Engineer: One tyrosine on the target meets two of the binder's helices at once, in a mostly helical site of greasy patches and arginines. The target is a DUF4325 domain-containing protein from Methanosarcinaceae, and the minibinder has three helices.

Target: MGGTIKIKAVETAGGSCCIALGDGQKVYDRIAEAFLENRKVELSFAEAGDLTPAFLNAAVGQLYGSFPEEFIRRNLVFTDIGPGDEIILRRVSERAKCYFENADHYRKVVREVMGGEDE

Starting binder: KPHYSEFIQYILLYYKLLILYKNGKSVSEAEKISFKEAEKALNEYSDLTDDELIKIARELKASQ

Modelled complex:
């Protein structure tokens, strides 16, 4: 087993709740940094309170755009997560995979609706 | 505003369209909705599926 880094979400978010996109972005940055150093990551939600979809989309959802799904599955484990939050995390992860597998479709719908140009 | 990935920007945009739809507003007003408002909607309406969000976006366009 390669070296595993434990990231405590509450500490990474700067002692604030794991609520906002910005909190999630900080966690994403730490996970991505570890992945680029070929480290496995344990992401702990100890003492985090209830998680939000915004936080999880930023922290975890964005990973599916930067790393292959198989790599994430092998190198990221979640601990100290409650059953309600686990449901949200699973939904967020599935939606992120769908977005990155079908990104052109989602972009096309937005362009149709907004009537806008790329650029 | 913070620089978020394209993924986050598109998710928030779908929730901006939801806000416009619920308030009877035009698509042209999307730029008036803050990222904080869109973030709040993402948390509040997280049970909507992608298909439902797309349907709402298309219904909003159809009503223009």
């Amino acid at each position: 087993m390669g070296g595993t880094i434990k990231i405590k979400a509450v500490e990474t978010a700067g002692g604030s709740c794991c609520i906002a996109l910005g909190d999630g972005q900080k966690v994403y940055d730490r996970i991505a940094e570890a992945f680029l150093e070929n480290r496995k990551v344990e992401l702990s939600f100890a003492e985090a309170g209830d998680l939000t979809p915004a936080f999880l989309n930023a922290a975890v959802g964005q990973l599916y755009g930067s790393f292959p799904e198989e790599f994430i599955r092998r190198n990221l484990v979640f601990t100290d997560i409650g059953p309600g939050d686990e449901i949200i995390l699973r939904r967020v992860s599935e939606r992120a995979k769908c977005y990155f597998e079908n990104a052109d479709h989602y972009r096309k719908v937005v362009r149709e609706v907004m009537g806008g140009e790329d650029e | 505003k913070p620089h978020y990935s394209e993924f986050i920007q598109y998710i928030l945009l779908y929730y901006k369209l939801l806000i416009l739809y619920k308030n009877g507003k035009s698509v042209s007003e999307a730029e008036k909705i803050s990222f904080k408002e869109a973030e709040k909607a993402l948390n509040e309406y997280s049970d909507l599926t992608d298909d439902e969000l797309i349907k709402i976006a298309r219904e909003l366009k159809a009503s223009q």

Analyst: That residue is target Tyr106. Every structure and binding effect here is predicted, not measured. Mutations are always in the binder, and each variant builds on the baseline, the best design so far.

Engineer: What does Tyr4Thr + Ile8Thr + Val27Phe do?

Analyst: It scores far below the baseline. Loop residue 4 loses target Leu21 and Gln25, while position 8, on helix 1, keeps Leu21 but loses Asn57, Ala58 and Gln62. Phe27 gains contact with target Val113 and Met114, but the small, polar threonines may cost more.

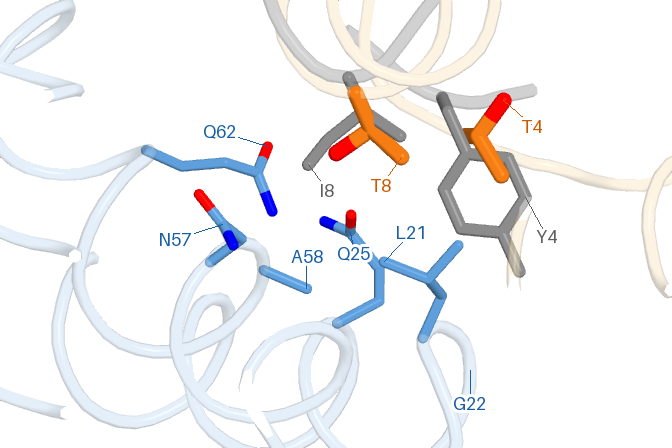
Ile8Thr and Tyr4Thr near target Leu21, Gln25 and Gln62, with old side chains gray, new ones orange and target residues blue. The close-ups each come from a single predicted structure, whose polar contacts are dashed; the text goes by what most predictions agree on, which may be fewer bonds.

Engineer: And Ser5Ile + Leu17Glu + Lys61Arg?

Analyst: Far inferior by the score, with no reliable placement. Isoleucine cannot make Ser5's side-chain hydrogen bond to target Gln62, and glutamate brings charge where Leu17 touches greasy target Val113. Lys61 also touches that valine, so blame is hard to assign.

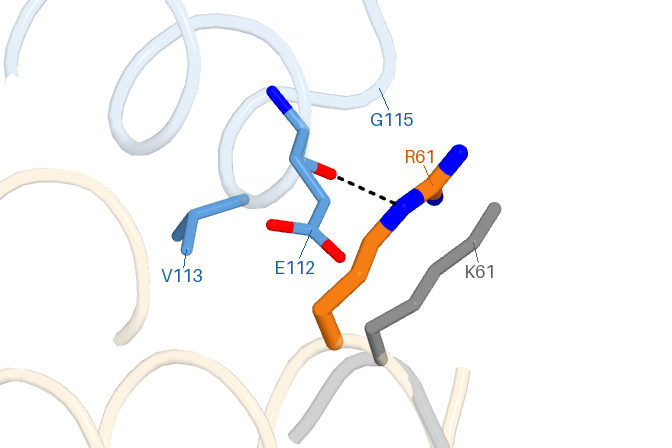
Lys61Arg near target Glu112 and Val113.

Engineer: How about Asn43Met + Ala57Trp + Lys61Met?

Analyst: That scores well below the baseline. The binder shifts, and position 43 trades target Pro53 and a hydrogen bond to Ala54's backbone for contact with Ile19. On helix 3, Trp57 meets target Val109 instead of Val113, and Met61 finds no lasting partner.

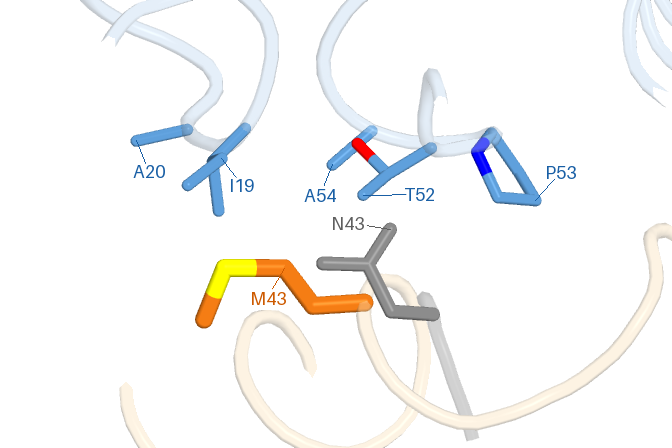
Asn43Met near target Ile19, Pro53 and Ala54.

Engineer: What about Glu39Arg, on helix 2?

Analyst: Alone, it scores far below the baseline. Glu39 rests against target Ala20, Leu21 and Ala54 and hydrogen-bonds to Leu21's backbone, whereas arginine only grazes them. A carboxylate can accept a bond from a backbone NH and arginine's side chain cannot, which probably explains the drop.

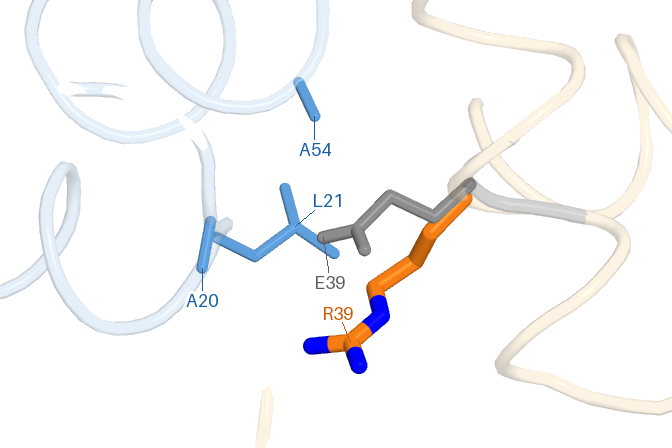
Glu39Arg beside target Ala20, Leu21 and Ala54.

Engineer: And Glu6Lys + Glu39Thr + Ala57Gln?

Analyst: The variant is greatly inferior by the score and has no dependable pose. Lysine would repel target Arg107, Glu6's salt-bridge partner. Threonine may be too short to reach target Leu21's backbone, and glutamine could crowd target Val113. Any could contribute.

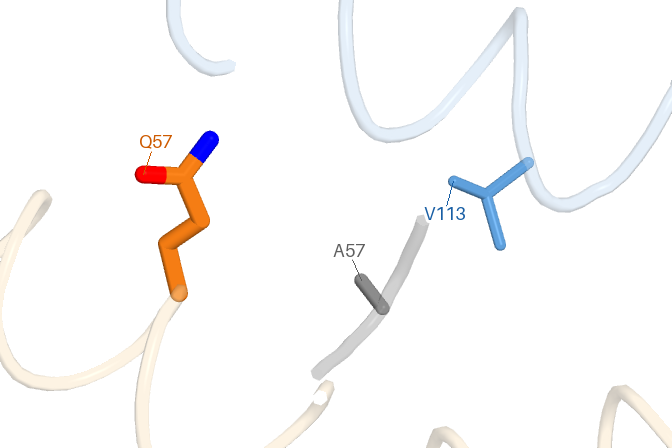
Ala57Gln near target Val113, with the variant laid onto the earlier pose.

Engineer: Where does Leu17Ile + Ile54Val + Arg58Trp land?

Analyst: About level with the baseline, which stays. Ile17 adds target Met114 to Val113, and Val54 keeps target Tyr106 and Val109. Trp58 gives up a salt bridge with target Glu112 but lies against it, Val109 and Val113, so nonpolar contact may offset the loss.

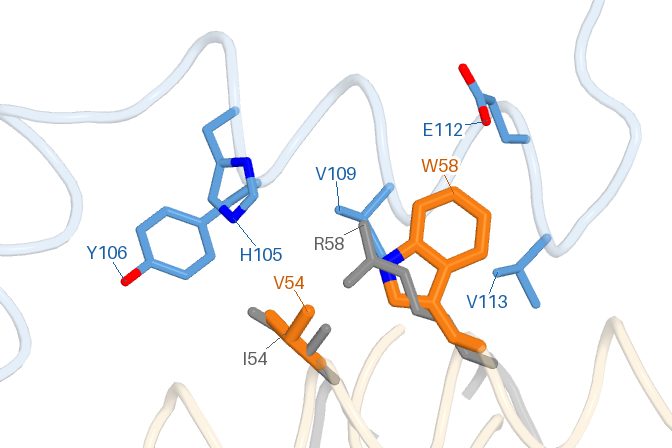
Arg58Trp and Ile54Val near target Tyr106, Val109, Glu112 and Val113.

Engineer: What happens with Asn43Tyr, on helix 2?

Analyst: It scores a long way below the baseline. The ring touches target Thr52, but the Pro53 contact and the bond to Ala54's backbone disappear. Methionine loses these too, suggesting that the spot suits a compact polar amide.

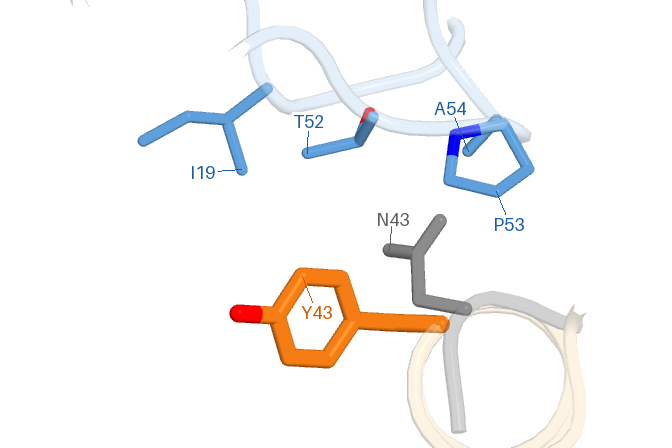
Asn43Tyr near target Thr52, Pro53 and Ala54.

Engineer: And Asp47Asn, in the loop before helix 3?

Analyst: The score is essentially unchanged, so the baseline stands. Both residues only brush target Arg91, so the charge here seems to matter little.

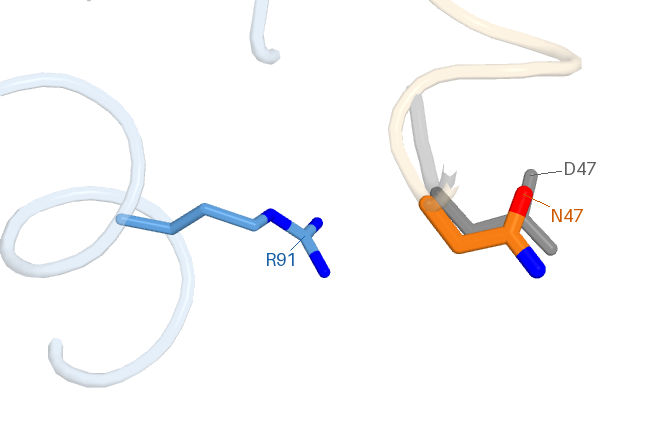
Asp47Asn near target Arg91.

Engineer: What does Tyr10Ile do on helix 1?

Analyst: It scores above the baseline and replaces it. Tyrosine lies against target Arg107 and Val110; isoleucine picks up Tyr99 and, in the new baseline, also touches those two. Binder Glu6 nestles against Arg107 as well. Losing the bulky, hydroxyl-tipped ring may let the helix seat better.

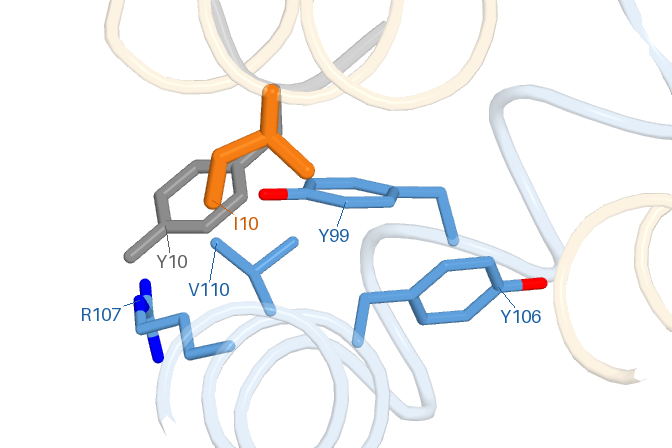
Tyr10Ile among target Tyr99, Tyr106, Arg107 and Val110.

Engineer: And Leu53Phe, on helix 3?

Analyst: It is inferior by the score. Leucine hardly reaches target Arg95, while phenylalanine rests on it. The contacts don't explain the decline, but touching more of the target is evidently not enough.

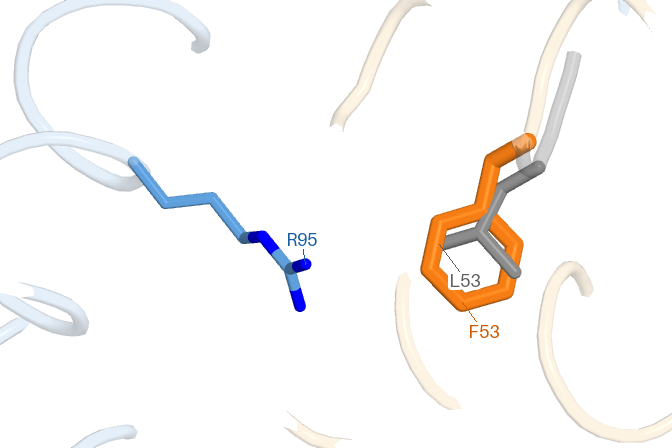
Leu53Phe beside target Arg95.

Engineer: How about Tyr14Leu + Leu17Phe + Leu48Met?

Analyst: Superior by the score, so all three enter the baseline. On helix 1, Leu14 keeps target Tyr106 but gives up the bond to its backbone, along with Val109 and Val110. Phe17 covers target Met114 as well as Val113. Loop residue 48 loses a backbone bond to target Arg95. A better nonpolar fit might outweigh the lost bonds, though no mutation can be credited individually.

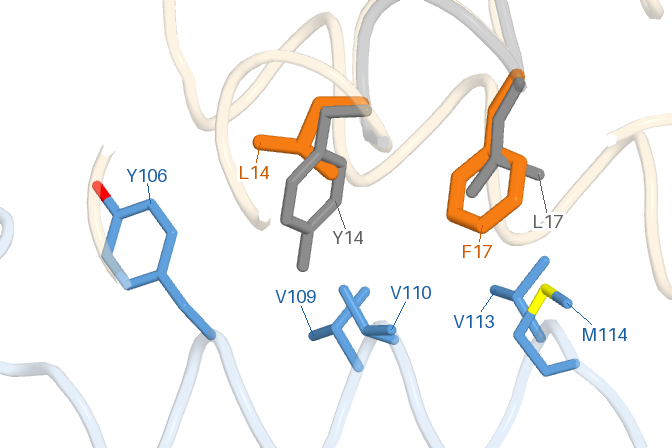
Tyr14Leu and Leu17Phe near target Tyr106, Val110, Val113 and Met114.

Engineer: What about Glu6Asp + Phe17Leu + Asp50Phe?

Analyst: It roughly ties with the baseline and is not kept. Asp6 retains the salt bridge to target Arg107, and Leu17 still covers target Val113 and Met114. On helix 3, Phe50 exchanges a salt bridge with target Arg95 and a hydrogen bond to Tyr106 for packing against both and Tyr99. Those aromatic neighbors plausibly accommodate a ring.

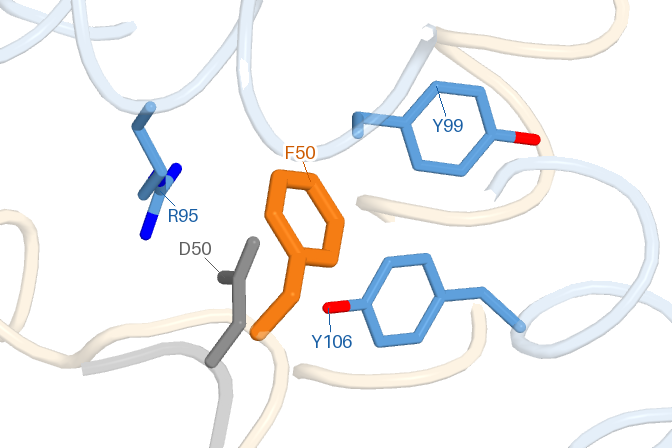
Asp50Phe among target Arg95, Tyr99 and Tyr106.

Engineer: And Phe7Met, on helix 1?

Analyst: It scores far below the baseline, with no convincing docked arrangement. Phe7 fills a pocket lined by target Asn57, Gly61, Gln62, Ala96, Tyr99 and Phe100. Methionine is also nonpolar, so the rigid, flat ring itself appears important.

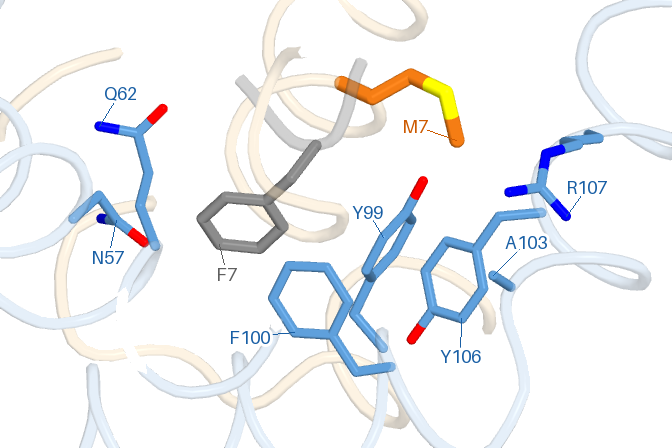
Phe7Met near target Asn57, Gln62, Tyr99 and Phe100, with the variant laid onto the earlier pose.

Engineer: How does Glu6Leu + Phe7Lys + Leu14Phe fare?

Analyst: It is heavily inferior by the score. The binder moves, and none of these residues holds a stable contact, leaving target Arg107, Tyr106 and the Phe7 pocket behind. Charge in that largely nonpolar pocket is a likely cause, though not an isolated one.

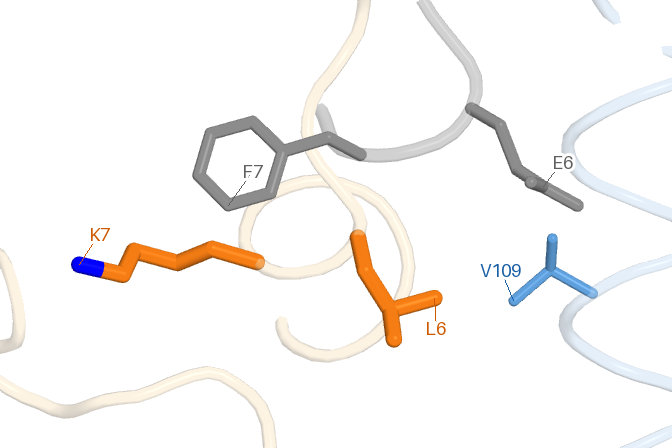
Phe7Lys and Glu6Leu with target Val109, the old binder laid onto the new pose.

Engineer: What about Lys61Ile, near the end of helix 3?

Analyst: It scores far below the baseline, and its position on the target becomes uncertain. Lysine contacts target Val113, which should also suit isoleucine, so that contact doesn't explain it. Perhaps lysine's flexibility or its charge near target Glu112 matters.

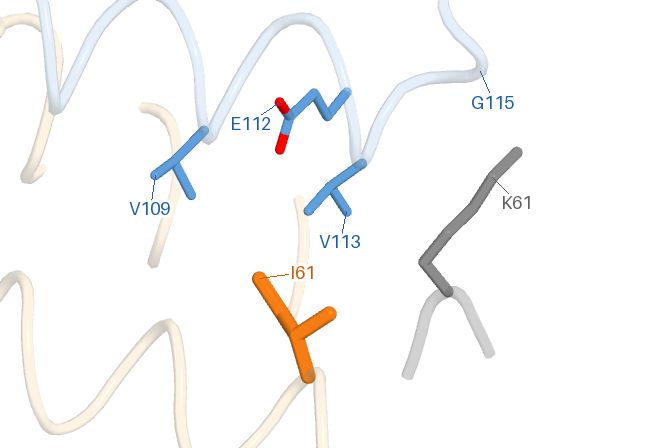
Lys61Ile near target Glu112 and Val113, with the variant laid onto the earlier pose.

Engineer: And Lys1Ser + Ile10Phe + Phe17Leu?

Analyst: The score barely moves, and the baseline holds. Position 1 stays clear of the target, and Leu17 keeps target Val113 and Met114. Phe10 retains target Tyr99, Tyr106 and Val110 while losing Arg107, so a ring without the hydroxyl seems acceptable in this combination.

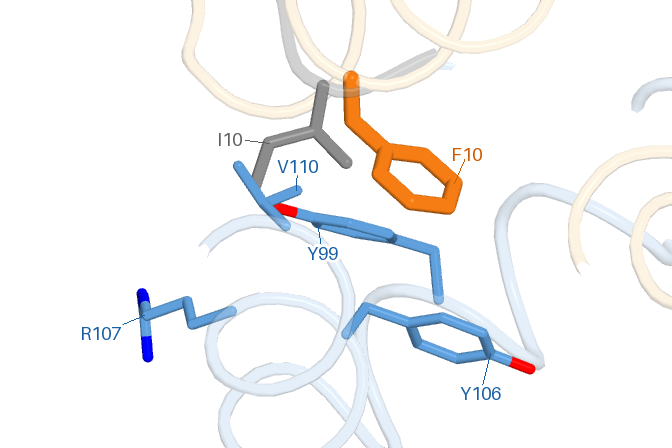
Ile10Phe among target Tyr99, Tyr106, Arg107 and Val110.

Engineer: What does Glu6Thr + Glu39Met + Ile54Val give?

Analyst: It scores far below the baseline, without a trustworthy pose. The acids that engage target Arg107 and Leu21's backbone are both gone. They are likelier causes than Val54, at the contact with target Val109, since it appears in an earlier neutral variant.

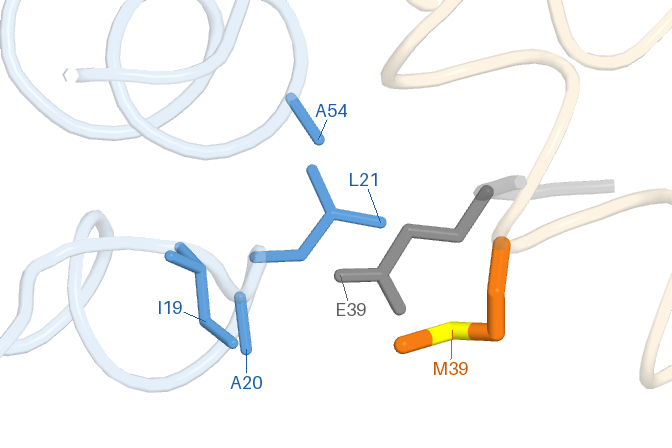
Glu39Met near target Ala20, Leu21 and Ala54, with the variant laid onto the earlier pose.

Engineer: And Val27Ile, in the loop after helix 1?

Analyst: It scores about even and is not adopted. Both branched side chains touch target Val113 and Met114, so the extra carbon apparently adds little.

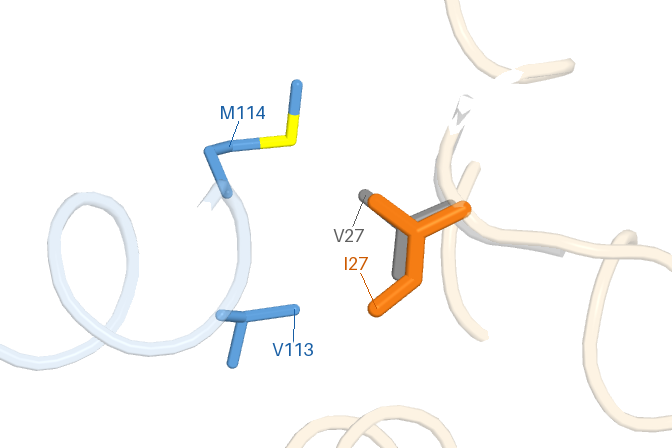
Val27Ile beside target Val113 and Met114.

Engineer: Which design comes out best overall?

Analyst: The one carrying Tyr10Ile + Tyr14Leu + Leu17Phe + Leu48Met, which scores above the start and has a confidently predicted interface.

Final binder: KPHYSEFIQIILLLYKFLILYKNGKSVSEAEKISFKEAEKALNEYSDMTDDELIKIARELKASQ

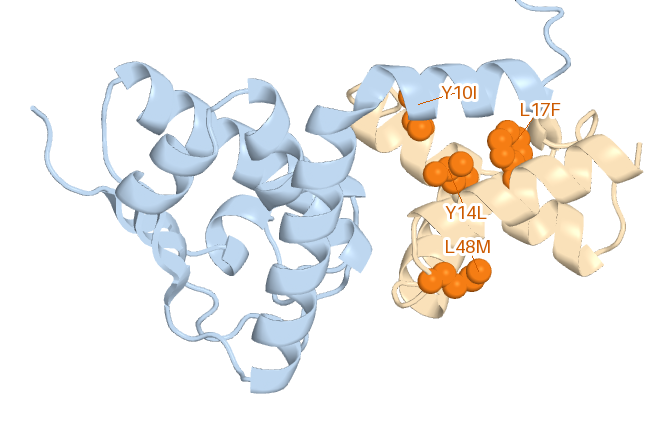
The final complex, with the target pale blue, the binder pale orange and side chains that differ from the start as orange spheres.

Engineer: So what does this target want from a binder?

Analyst: The predictions favor Phe7 in the pocket by target Tyr99 and Phe100, with Glu39 and Asn43 bonding to the target backbone at Leu21 and Ala54, and Lys61 beside target Val113. Each single replacement tried at these positions is very costly.

They also favor nonpolar side chains at binder positions 10, 14 and 17, along the target stretch from Tyr99 to Met114, with isoleucine preferred to tyrosine at 10. Less directly, grouped mutations support an acid at 6 facing target Arg107, and Tyr4 and Ile8 against target Leu21. Positions 27 and 47 accept conservative changes, and 50 and 58 tolerate aromatics in the combinations tried.

Avoid trading the backbone hydrogen bonds at 39 and 43 for bulk, putting charge against the greasy patches, or enlarging Leu53 to phenylalanine just to gain contact.